# Reading an antibody interface: mutations against a bacterial DUF1330 protein

The target, a bacterial DUF1330 domain-containing protein: MSDPTMYLIVNSTMIPGKMEQMQNYASQVTPLLLKGGGEMIARYGVVEQMNGEGGPKAIAVMKFPSGQAIKEALSTDEFKALSVLRDEAFSRVDQMICSAL

The starting binder, an antibody Fv: VH: EVKLEESGGGLVQPGGSMKLSCAASGFPFSAFAMDWVRQSPEKGLEWVAEIKSKSRNYAIHYAESVKGRFTVSRDDSKSSVYLQMNSLRAEDTGIYYCSGHVFLYWGQGTLVTVSA VL: QVVLTQSPGIMSASPGEKVTITCSASSSVRNMYWFQQKPGTSPKLWIYSDLNRGSGVPARFRGSGSGTSYSLTISRMEAEDAATYYCQQYTSNKYTFGGGTKLEIK

Modelled complex:
């Protein structure tokens, strides 16, 4: 019995002025997650936060064959090695394993 | 700056052996899988082999065309990956590239010519 | 193993033309990657899903497709786009490339 399909949802906020660093990180991490079984479903830029505070500036949604596949992809040495690059580009990155309701 | 530098190519007779090296710098080499890709006018780009990182137990995979004849290895202390090629055939002729990080990083290639 | 068949093998396009290069897979693949290569240089990862372009890749390039049928589209051909393009996939710990499409400027 395989685990159910799950979604990696990434909410992020780029550091102002760090567009080049953000693009560099995204170009490195995205192929790695795709190799790990991910399928890019959607990418959104937040145009305006209508309510609340502290929401993300960008949202990415990736489909994976299981929650375990997501956990494995985020725990690889390759993924961890990109954390310095991520921290140069983003003030906040939230990574969530989600199910379809 | 990421740099991959292949070496060891040259002219070799069919049935011969050759070892290619690739020296890497500018990224955390030991954390990444490394690949060999070759290119010829007849076949274009052809993936040859991959060796995974230590966290993936250095798992190795080969293209069927080279399985049993080629051996990929790595030395993390030297930030280097190697390709031992045995029982070489004319169809193995091509430019051999070292590549890393899901093909984001490429070397300049080293030419291997297998000819009588 | 998954065989990728690219079409056409060679084509020419005038500046401003829309260009479409296709890649057909022998079985369903999850993602299609595209590489650009100019003579005397190493390949470059160009497109790694229809939602993602590589670093520095112009917005006129777009990947699309799913399952066994994928394409790379250039909305408006420019002289600098003349190159050979390869599709590639990863399944069961192995990569395979398409045979390549050489794109020339008229």
């Amino acid at each position: 019995m395989s685990d159910p399909t799950m979604y990696l949802i990434v909410n992020s906020t780029m550091i102002p002025g760090k567009m080049e660093q953000m693009q560099n990180y995204a170009s490195q991490v995205t192929p790695l997650l795709l190799k790990g079984g991910g399928e890019m479903i959607a990418r959104y830029g937040v145009v305006e936060q209508m309510n609340g505070e502290g929401g993300p500036k960008a949202i990415a949604v990736m489909k994976f064959p299981s929650g375990q596949a997501i956990k494995e992809a985020l725990s690889t040495d390759e993924f961890k090695a990109l954390s310095v690059l991520r921290d140069e580009a983003f003030s906040r990155v939230d990574q969530m394993i989600c199910s379809a309701l | 700056e990421v740099k991959l530098e292949e070496s060891g190519g040259g002219l070799v007779q069919p049935g011969g052996s050759m070892k290619l090296s690739c020296a890497a710098s500018g990224f955390p080499f030991s954390a990444f899988a490394m690949d060999w890709v070759r290119q010829s006018p007849e076949k274009g780009l052809e993936w040859v082999a991959e060796i995974k990182s230590k966290s993936r137990n250095y798992a190795i995979h080969y293209a069927e065309s080279v399985k049993g004849r080629f051996t990929v290895s790595r030395d993390d202390s030297k930030s280097s990956v190697y390709l031992q090629m045995n029982s070489l055939r004319a169809e193995d002729t091509g430019i051999y590239y070292c590549s890393g990080h899901v093909f984001l990083y490429w070397g300049q290639g080293t030419l291997v010519t297998v000819s009588a | 193993q998954v065989v990728l068949t690219q079409s056409p093998g060679i084509m020419s396009a005038s500046p401003g033309e829309k260009v479409t290069i296709t890649c057909s897979a022998s079985s369903s693949v999850r993602n299609m990657y595209w590489f650009q290569q100019k003579p005397g240089t190493s390949p470059k990862l160009w497109i790694y899903s229809d939602l993602n372009r590589g670093s520095g890749v112009p917005a006129r390039f777009r990947g699309s497709g799913s399952g066994t049928s994928y394409s790379l589209t250039i909305s408006r051909m420019e002289a600098e786009d003349a190159a050979t393009y390869y599709c590639q996939q990863y399944t069961s710990n192995k990569y395979t490339f398409g045979g390549g499409t050489k794109l020339e400027i008229k």

Residues are numbered sequentially along each chain, without a standard antibody scheme. All structures and binding effects here are computational predictions that experiments would have to confirm.

The site centered on a helical stretch of the target that included Q28, P31, L34 and K35. On one side, the heavy chain reached the helical residues D77, E78 and A81. On the other, the light chain met the loop at G37 and G38 and the strand from E39 to R43. Each step was compared with the baseline, meaning the best design up to that point.

## Step 1: heavy-chain E50F

Heavy-chain E50, in CDR-H2, formed a salt bridge with target K35. Replacing it with phenylalanine was disfavored by the calculation.

F50 found no lasting contact with the target. Heavy-chain A33 gained a backbone hydrogen bond to target E78, while heavy-chain S55 lost its packing against D77. The likely cost was the salt bridge, since a neutral ring cannot balance a lysine's charge as a carboxylate does.

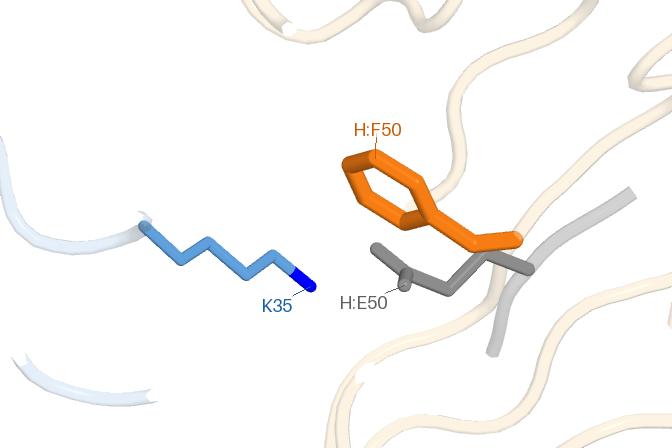
Heavy-chain E50F beside target K35, with the old side chain in gray, the new one in orange and the target in blue. Only one of the repeated predictions is pictured each time, with dashes for its possible hydrogen bonds; the discussion ignores those that don't recur across predictions.

## Step 2: heavy-chain F32E; light-chain N52L, Y90M and Y95H

Heavy-chain F32 rested against target E78 and A81. Light-chain N52 grazed T30, M40 and R43, while light-chain Y90 and Y95 engaged K35 by packing and hydrogen bonding, respectively. The calculation strongly disfavored the set.

The variant could not be placed reliably on the target. An acid near E78 and the loss of both tyrosines around K35 were plausible liabilities, but their effects could not be separated.

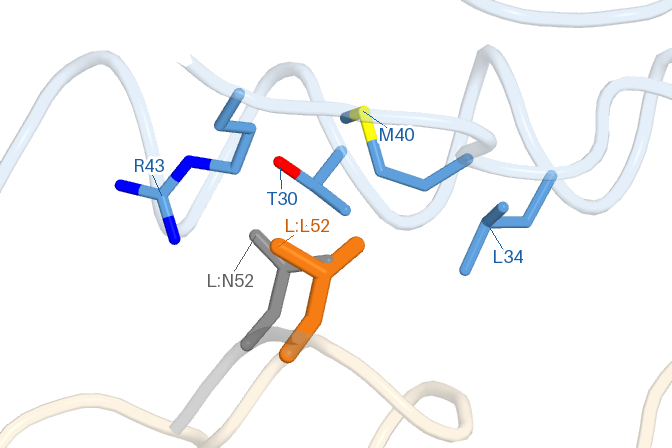
Light-chain N52L with target T30, L34, M40 and R43.

## Step 3: heavy-chain A31Y; light-chain N31F, Y33H and Y90S

Heavy-chain A31 lay against target D77, its backbone hydrogen-bonded to that of E78. Light-chain N31 and Y33 both touched L34, N31 also bonded to the G38 backbone, and light-chain Y90 leaned on K35. This combination was heavily disfavored.

No dependable binding geometry emerged. Rings in place of small residues may have crowded the interface, while shrinking Y90 may have left a gap.

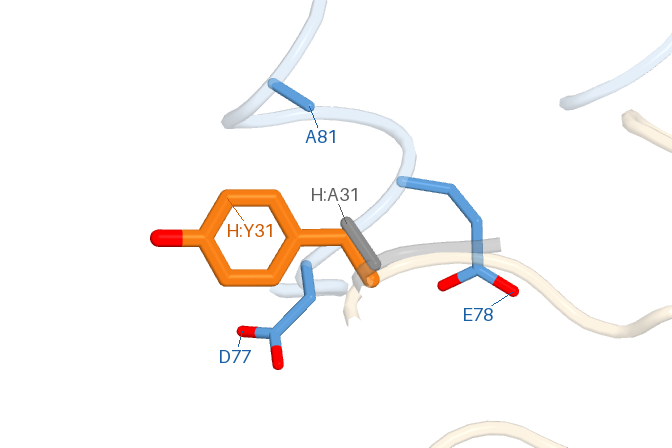
Heavy-chain A31Y, overlaid on the baseline pose, with target D77, E78 and A81.

## Step 4: heavy-chain A31Y and F32Y; light-chain R30Y and L51N

Heavy-chain A31 and F32 together covered target D77, E78 and A81. Light-chain R30 touched G37 and E39, and light-chain L51 lay along M40, I41 and A42 with a backbone hydrogen bond to R43. The calculation disfavored these mutations by a wide margin.

The modelled orientation was too uncertain to yield contacts. Polar asparagine may have suited the largely nonpolar strand patch poorly, though any of the other changes could have contributed.

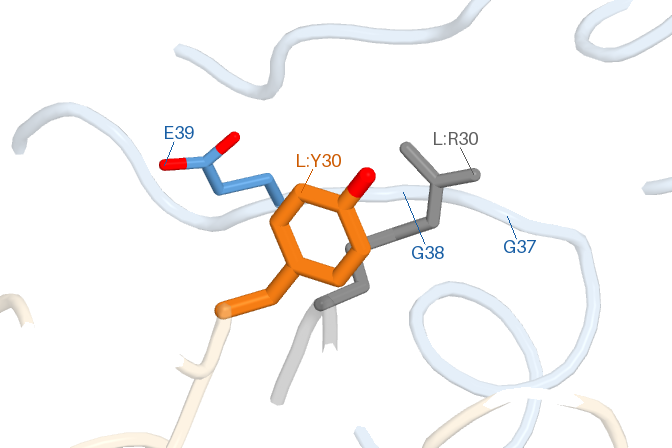
Light-chain R30Y with target G37, G38 and E39.

## Step 5: heavy-chain A33E

Heavy-chain A33, in CDR-H1, only brushed target K35 and E78. With glutamate there, the calculation showed no clear preference, and the baseline stayed.

E33 lay against K35, formed a salt bridge with it, and hydrogen-bonded through its backbone to E78. However, its negative charge sat near E78, and positive heavy-chain K52 now lay close to K35. Attraction and repulsion may have cancelled: a new salt bridge has to be judged together with the charges around it.

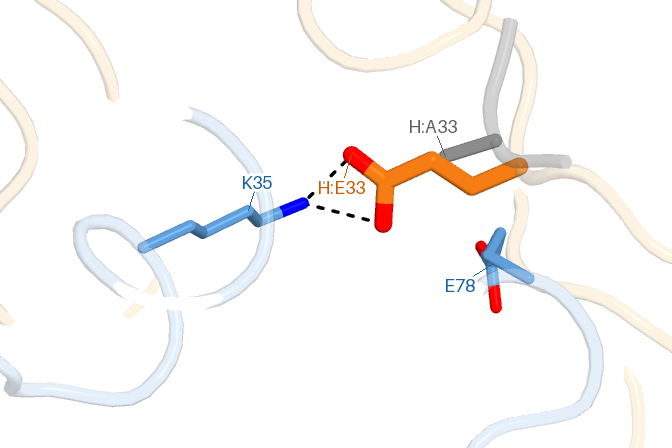
Heavy-chain A33E with target K35 and E78.

## Step 6: light-chain R30I, N31H, Y48F and L51S

Light-chain R30 and N31 met the target around L34 and G37 to E39. Y48, in the light-chain framework, covered target T30, P31 and L34, and light-chain L51 followed the strand. Changing all four was strongly disfavored.

The prediction settled on no trustworthy arrangement. Serine offered much less nonpolar surface to the strand, and the CDR-L1 mutations may have disturbed the fit to the glycine loop, but neither idea was tested alone.

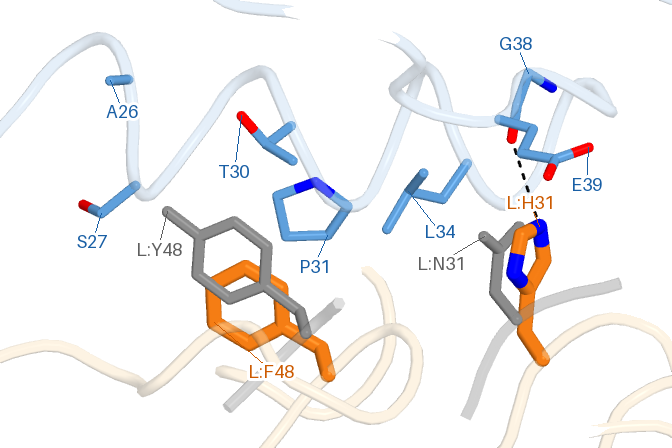
Light-chain Y48F and N31H with target A26, S27, T30, P31, L34, G38 and E39.

## Step 7: heavy-chain A33I, S55R and H101G; light-chain Y95P

Heavy-chain A33 was at the fringe of target K35 and E78. Heavy-chain S55 and H101 touched and hydrogen-bonded to D77 and Q28, respectively, and light-chain Y95 bonded to K35. The calculation came down firmly against the variant.

Its position on the target was unresolved. Although arginine could in principle pair with D77, glycine and proline removed hydrogen-bonding side chains and may have reshaped both CDR3 loops.

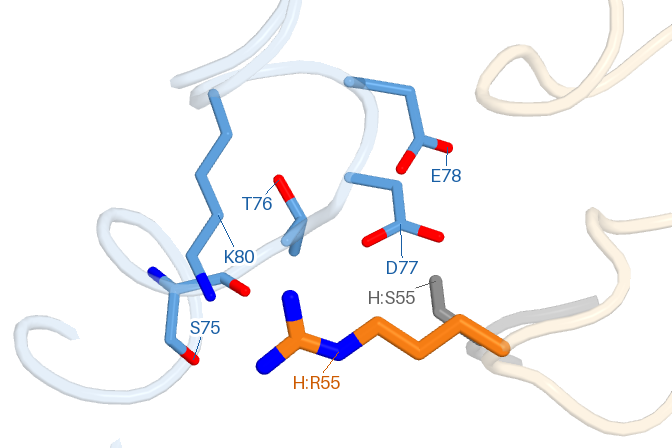
Heavy-chain S55R, superimposed on the baseline pose, with target S75, T76, D77, E78 and K80.

## Step 8: heavy-chain A33E; light-chain L51F, N52F and R53Y

Heavy-chain A33 made only glancing contact with target K35 and E78. In light-chain CDR-L2, L51 lay on the strand, N52 skimmed T30, M40 and R43, and R53 had no regular partner. The calculation favored this set, and all four mutations entered the baseline.

Light-chain F51 kept the leucine's contacts and extended its packing to R43. F52 settled against T30, M40 and R43, while Y53 stayed clear of the target. Heavy-chain E33 behaved as in step 5. In CDR-H3, H101 shifted its hydrogen bond to the backbone of target Q28, L104 reached P31, and V102 let go of L32.

Because A33E alone had been neutral, the gain probably involved CDR-L2. Broad rings can cover both methionine and the long stem of arginine, although no mutation could be credited individually.

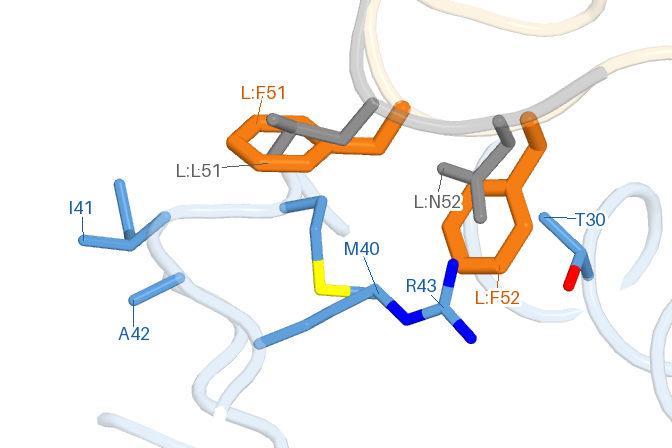
Light-chain L51F and N52F with target T30, M40, I41, A42 and R43.

## Step 9: heavy-chain P28I, A31D and F32M; light-chain N31R

Heavy-chain P28 grazed target A81, next to the contacts of A31 and F32 with D77, E78 and A81. Light-chain N31 touched L34 and bonded to the G38 backbone. Against the new baseline, the group was sharply disfavored.

No credible complex was obtained. Aspartate beside the acidic D77 and E78 was one possible cause, and a long arginine in the asparagine's place was another.

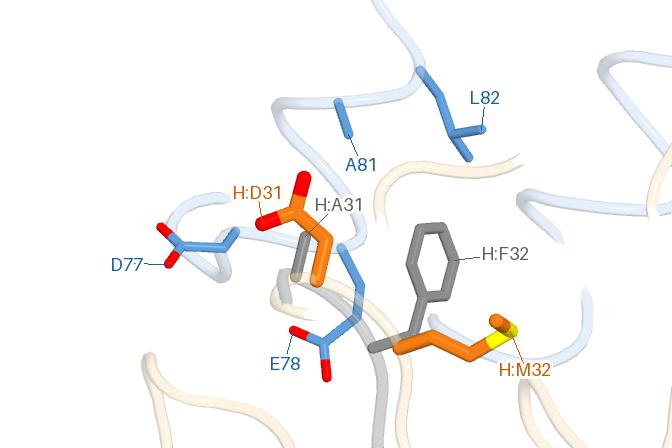
Heavy-chain A31D and F32M with target D77, E78, A81 and L82.

## Step 10: heavy-chain V102M and L104I; light-chain N31Y and Y95R

Heavy-chain V102 sat against target P31 and K35, and L104 against Q28 and P31. Light-chain N31 met L34 and G38, while light-chain Y95 touched and hydrogen-bonded to K35. These replacements were also strongly disfavored by the calculation.

The docking was too doubtful to interpret. Arginine at light-chain 95 may have repelled K35, and even the conservative heavy-chain swaps altered shapes at the center of the site.

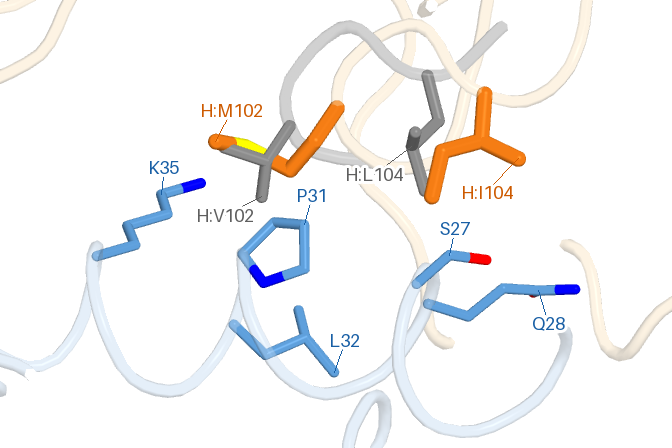
Heavy-chain L104I and V102M with target S27, Q28, P31, L32 and K35.

## Step 11: heavy-chain F32E and S53N; light-chain F51W and Y95L

Heavy-chain F32 covered target E78 and A81, and S53 lightly touched D77 and E78. Light-chain F51 lay along M40 to R43, and Y95 held K35. The calculation disfavored the combination.

Light-chain W51 preserved the strand contacts, heavy-chain N53 hydrogen-bonded to E78, and heavy-chain P28 closed on A81. However, heavy-chain E32 kept only a faint touch on E78, and light-chain L95 lost K35. Heavy-chain A31 and E33 gave up their backbone bonds to E78, and E33 its packing against K35. The losses around E78 and K35 probably outweighed the gains.

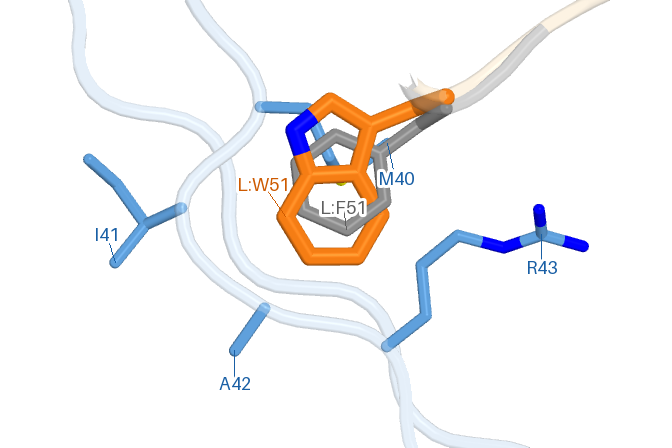
Light-chain F51W with target M40, I41, A42 and R43.

## Step 12: heavy-chain A31F, F32N, V102E and Y105L

Heavy-chain A31 and F32 faced target D77, E78 and A81, V102 touched P31 and K35, and Y105 hydrogen-bonded to Q28. This set was disfavored by a large margin.

The model offered no reliable binding mode. Glutamate at heavy-chain 102 might seem a match for K35, but it may have buried a charge against nonpolar P31. The accompanying mutations left that explanation uncertain.

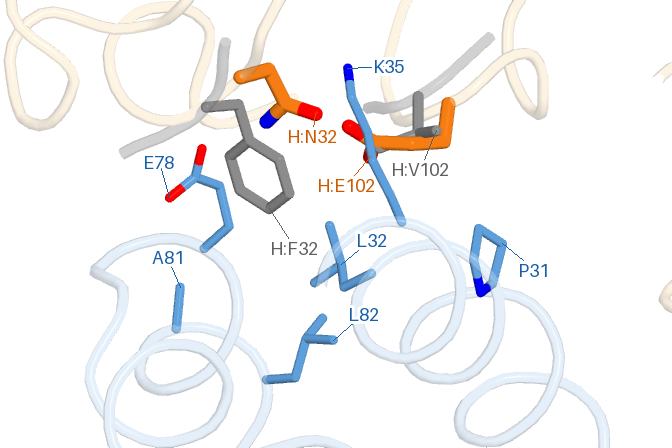
Heavy-chain V102E and F32N with target P31, L32, K35, E78, A81 and L82.

## Step 13: light-chain K94P

Light-chain K94, in CDR-L3, had no persistent contact with the target. Proline was favored by the calculation and joined the baseline.

P94 made no lasting contact either. Elsewhere, light-chain R30 gained a hydrogen bond to the backbone of target K35, and light-chain F52 reached A26 and S27. Heavy-chain A31 and E33 lost their backbone bonds to E78, and heavy-chain L104 left P31. These mixed changes did not clearly explain the result. Proline may have steadied the loop carrying Y90 and Y95, or removing a positive charge may have eased the approach to K35.

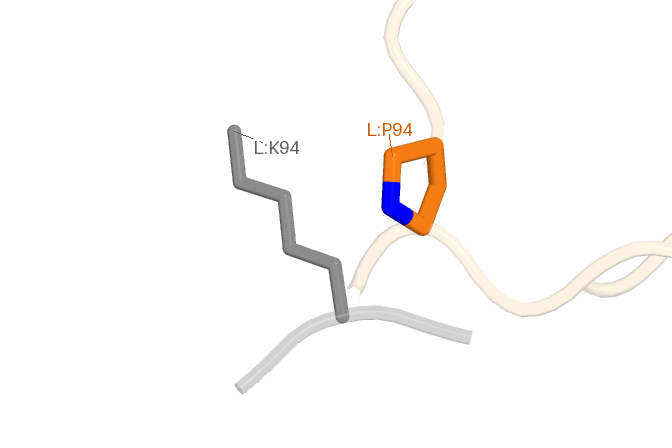
Light-chain K94P, with no target residue near enough to be drawn.

## Step 14: heavy-chain A31G and L104F; light-chain N31S and Y90F

Heavy-chain A31 now only brushed target D77, E78 and A81, and L104 rested on Q28. Light-chain N31 touched L34, and Y90 spanned L34 and K35. The calculation disfavored these changes.

Heavy-chain G31 remained marginal and light-chain S31 kept L34. Packing grew as heavy-chain F104 reached S27, heavy-chain H101 reached L82, and light-chain F90 and Y33 reached P31. However, hydrogen bonds from heavy-chain Y105 to Q28 and from light-chain R30 to the K35 backbone disappeared, and H101 moved its bond off the Q28 backbone to the side chain. The added packing apparently failed to make up for the disturbed polar contacts.

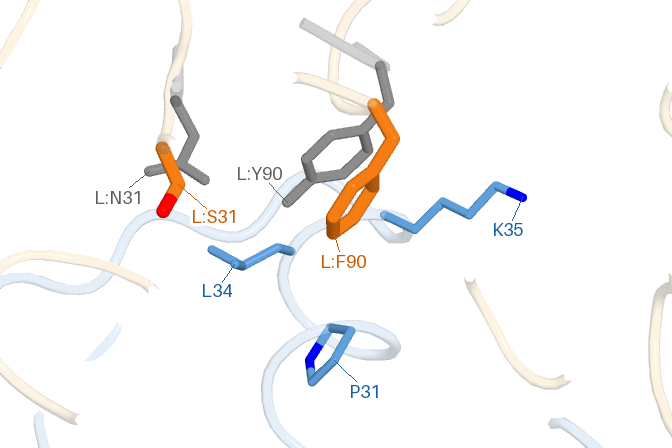
Light-chain Y90F and N31S with target P31, L34 and K35.

## Step 15: light-chain Y90S

Light-chain Y90 lay across target L34 and K35. Serine in its place was strongly disfavored.

S90 no longer held the target, and light-chain R30 lost its bond to the K35 backbone, although light-chain Y33 picked up contact with L34. Serine retained a hydroxyl but lacked the ring's bulk and reach, which probably mattered here. The same mutation may have contributed to the result of step 3.

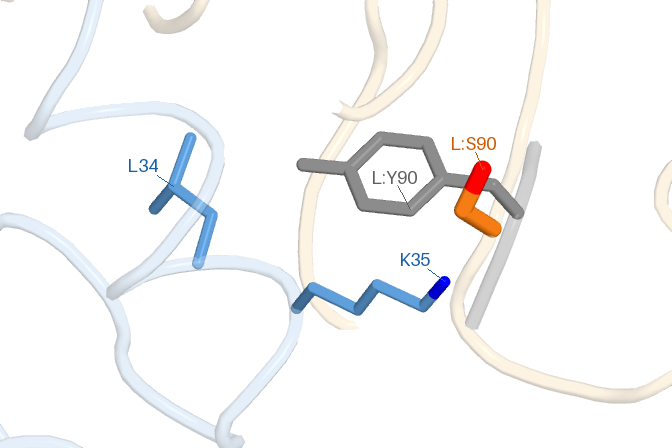
Light-chain Y90S with target L34 and K35.

## The resulting design

The best design came from step 13 and carried heavy-chain A33E with light-chain L51F, N52F, R53Y and K94P. The calculation strongly favored it over the start, and its interface was predicted with confidence.

Its sequence: VH: EVKLEESGGGLVQPGGSMKLSCAASGFPFSAFEMDWVRQSPEKGLEWVAEIKSKSRNYAIHYAESVKGRFTVSRDDSKSSVYLQMNSLRAEDTGIYYCSGHVFLYWGQGTLVTVSA VL: QVVLTQSPGIMSASPGEKVTITCSASSSVRNMYWFQQKPGTSPKLWIYSDFFYGSGVPARFRGSGSGTSYSLTISRMEAEDAATYYCQQYTSNPYTFGGGTKLEIK

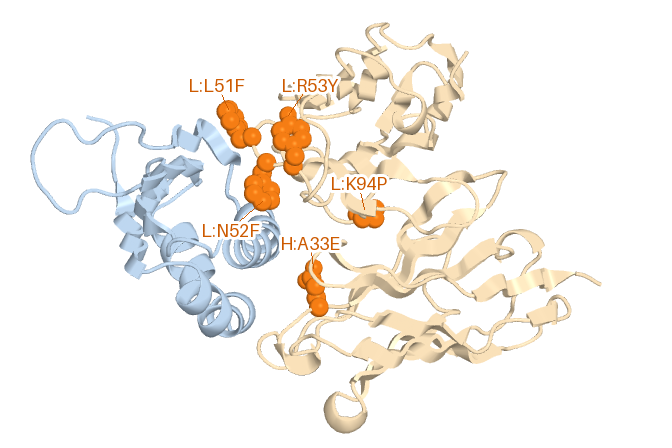
The final complex, with the target in pale blue, the binder in pale orange and the side chains that differ from the start as orange spheres.

## What the target wants from a binder

The predictions favored surrounding target K35 with both charge and packing. Heavy-chain E50 and E33 supplied salt bridges, light-chain Y95 a hydrogen bond, and light-chain Y90 and heavy-chain V102 nonpolar cover. Single mutations supported the acid at heavy-chain 50 and the tyrosine at light-chain 90 most directly, whereas the extra acid at heavy-chain 33 was neutral alone.

Aromatic residues at light-chain 51 and 52 were favored, as part of a group, over the M40 to R43 strand and the neighboring helix. Proline was favored at light-chain 94, apparently acting indirectly. The best model also kept light-chain Y48 over P31, light-chain R30 bonded to the backbone near G38, heavy-chain H101 and Y105 bonded to Q28, and heavy-chain F32 against E78 and A81.

The clearest things to avoid were removing the E50 salt bridge and shrinking Y90 to serine. More tentatively, since they appeared only in combinations, the predictions argued against acids or large rings at heavy-chain 31, acids at heavy-chain 32, bulky residues at light-chain 31, small polar residues at light-chain 51, and replacing light-chain Y95.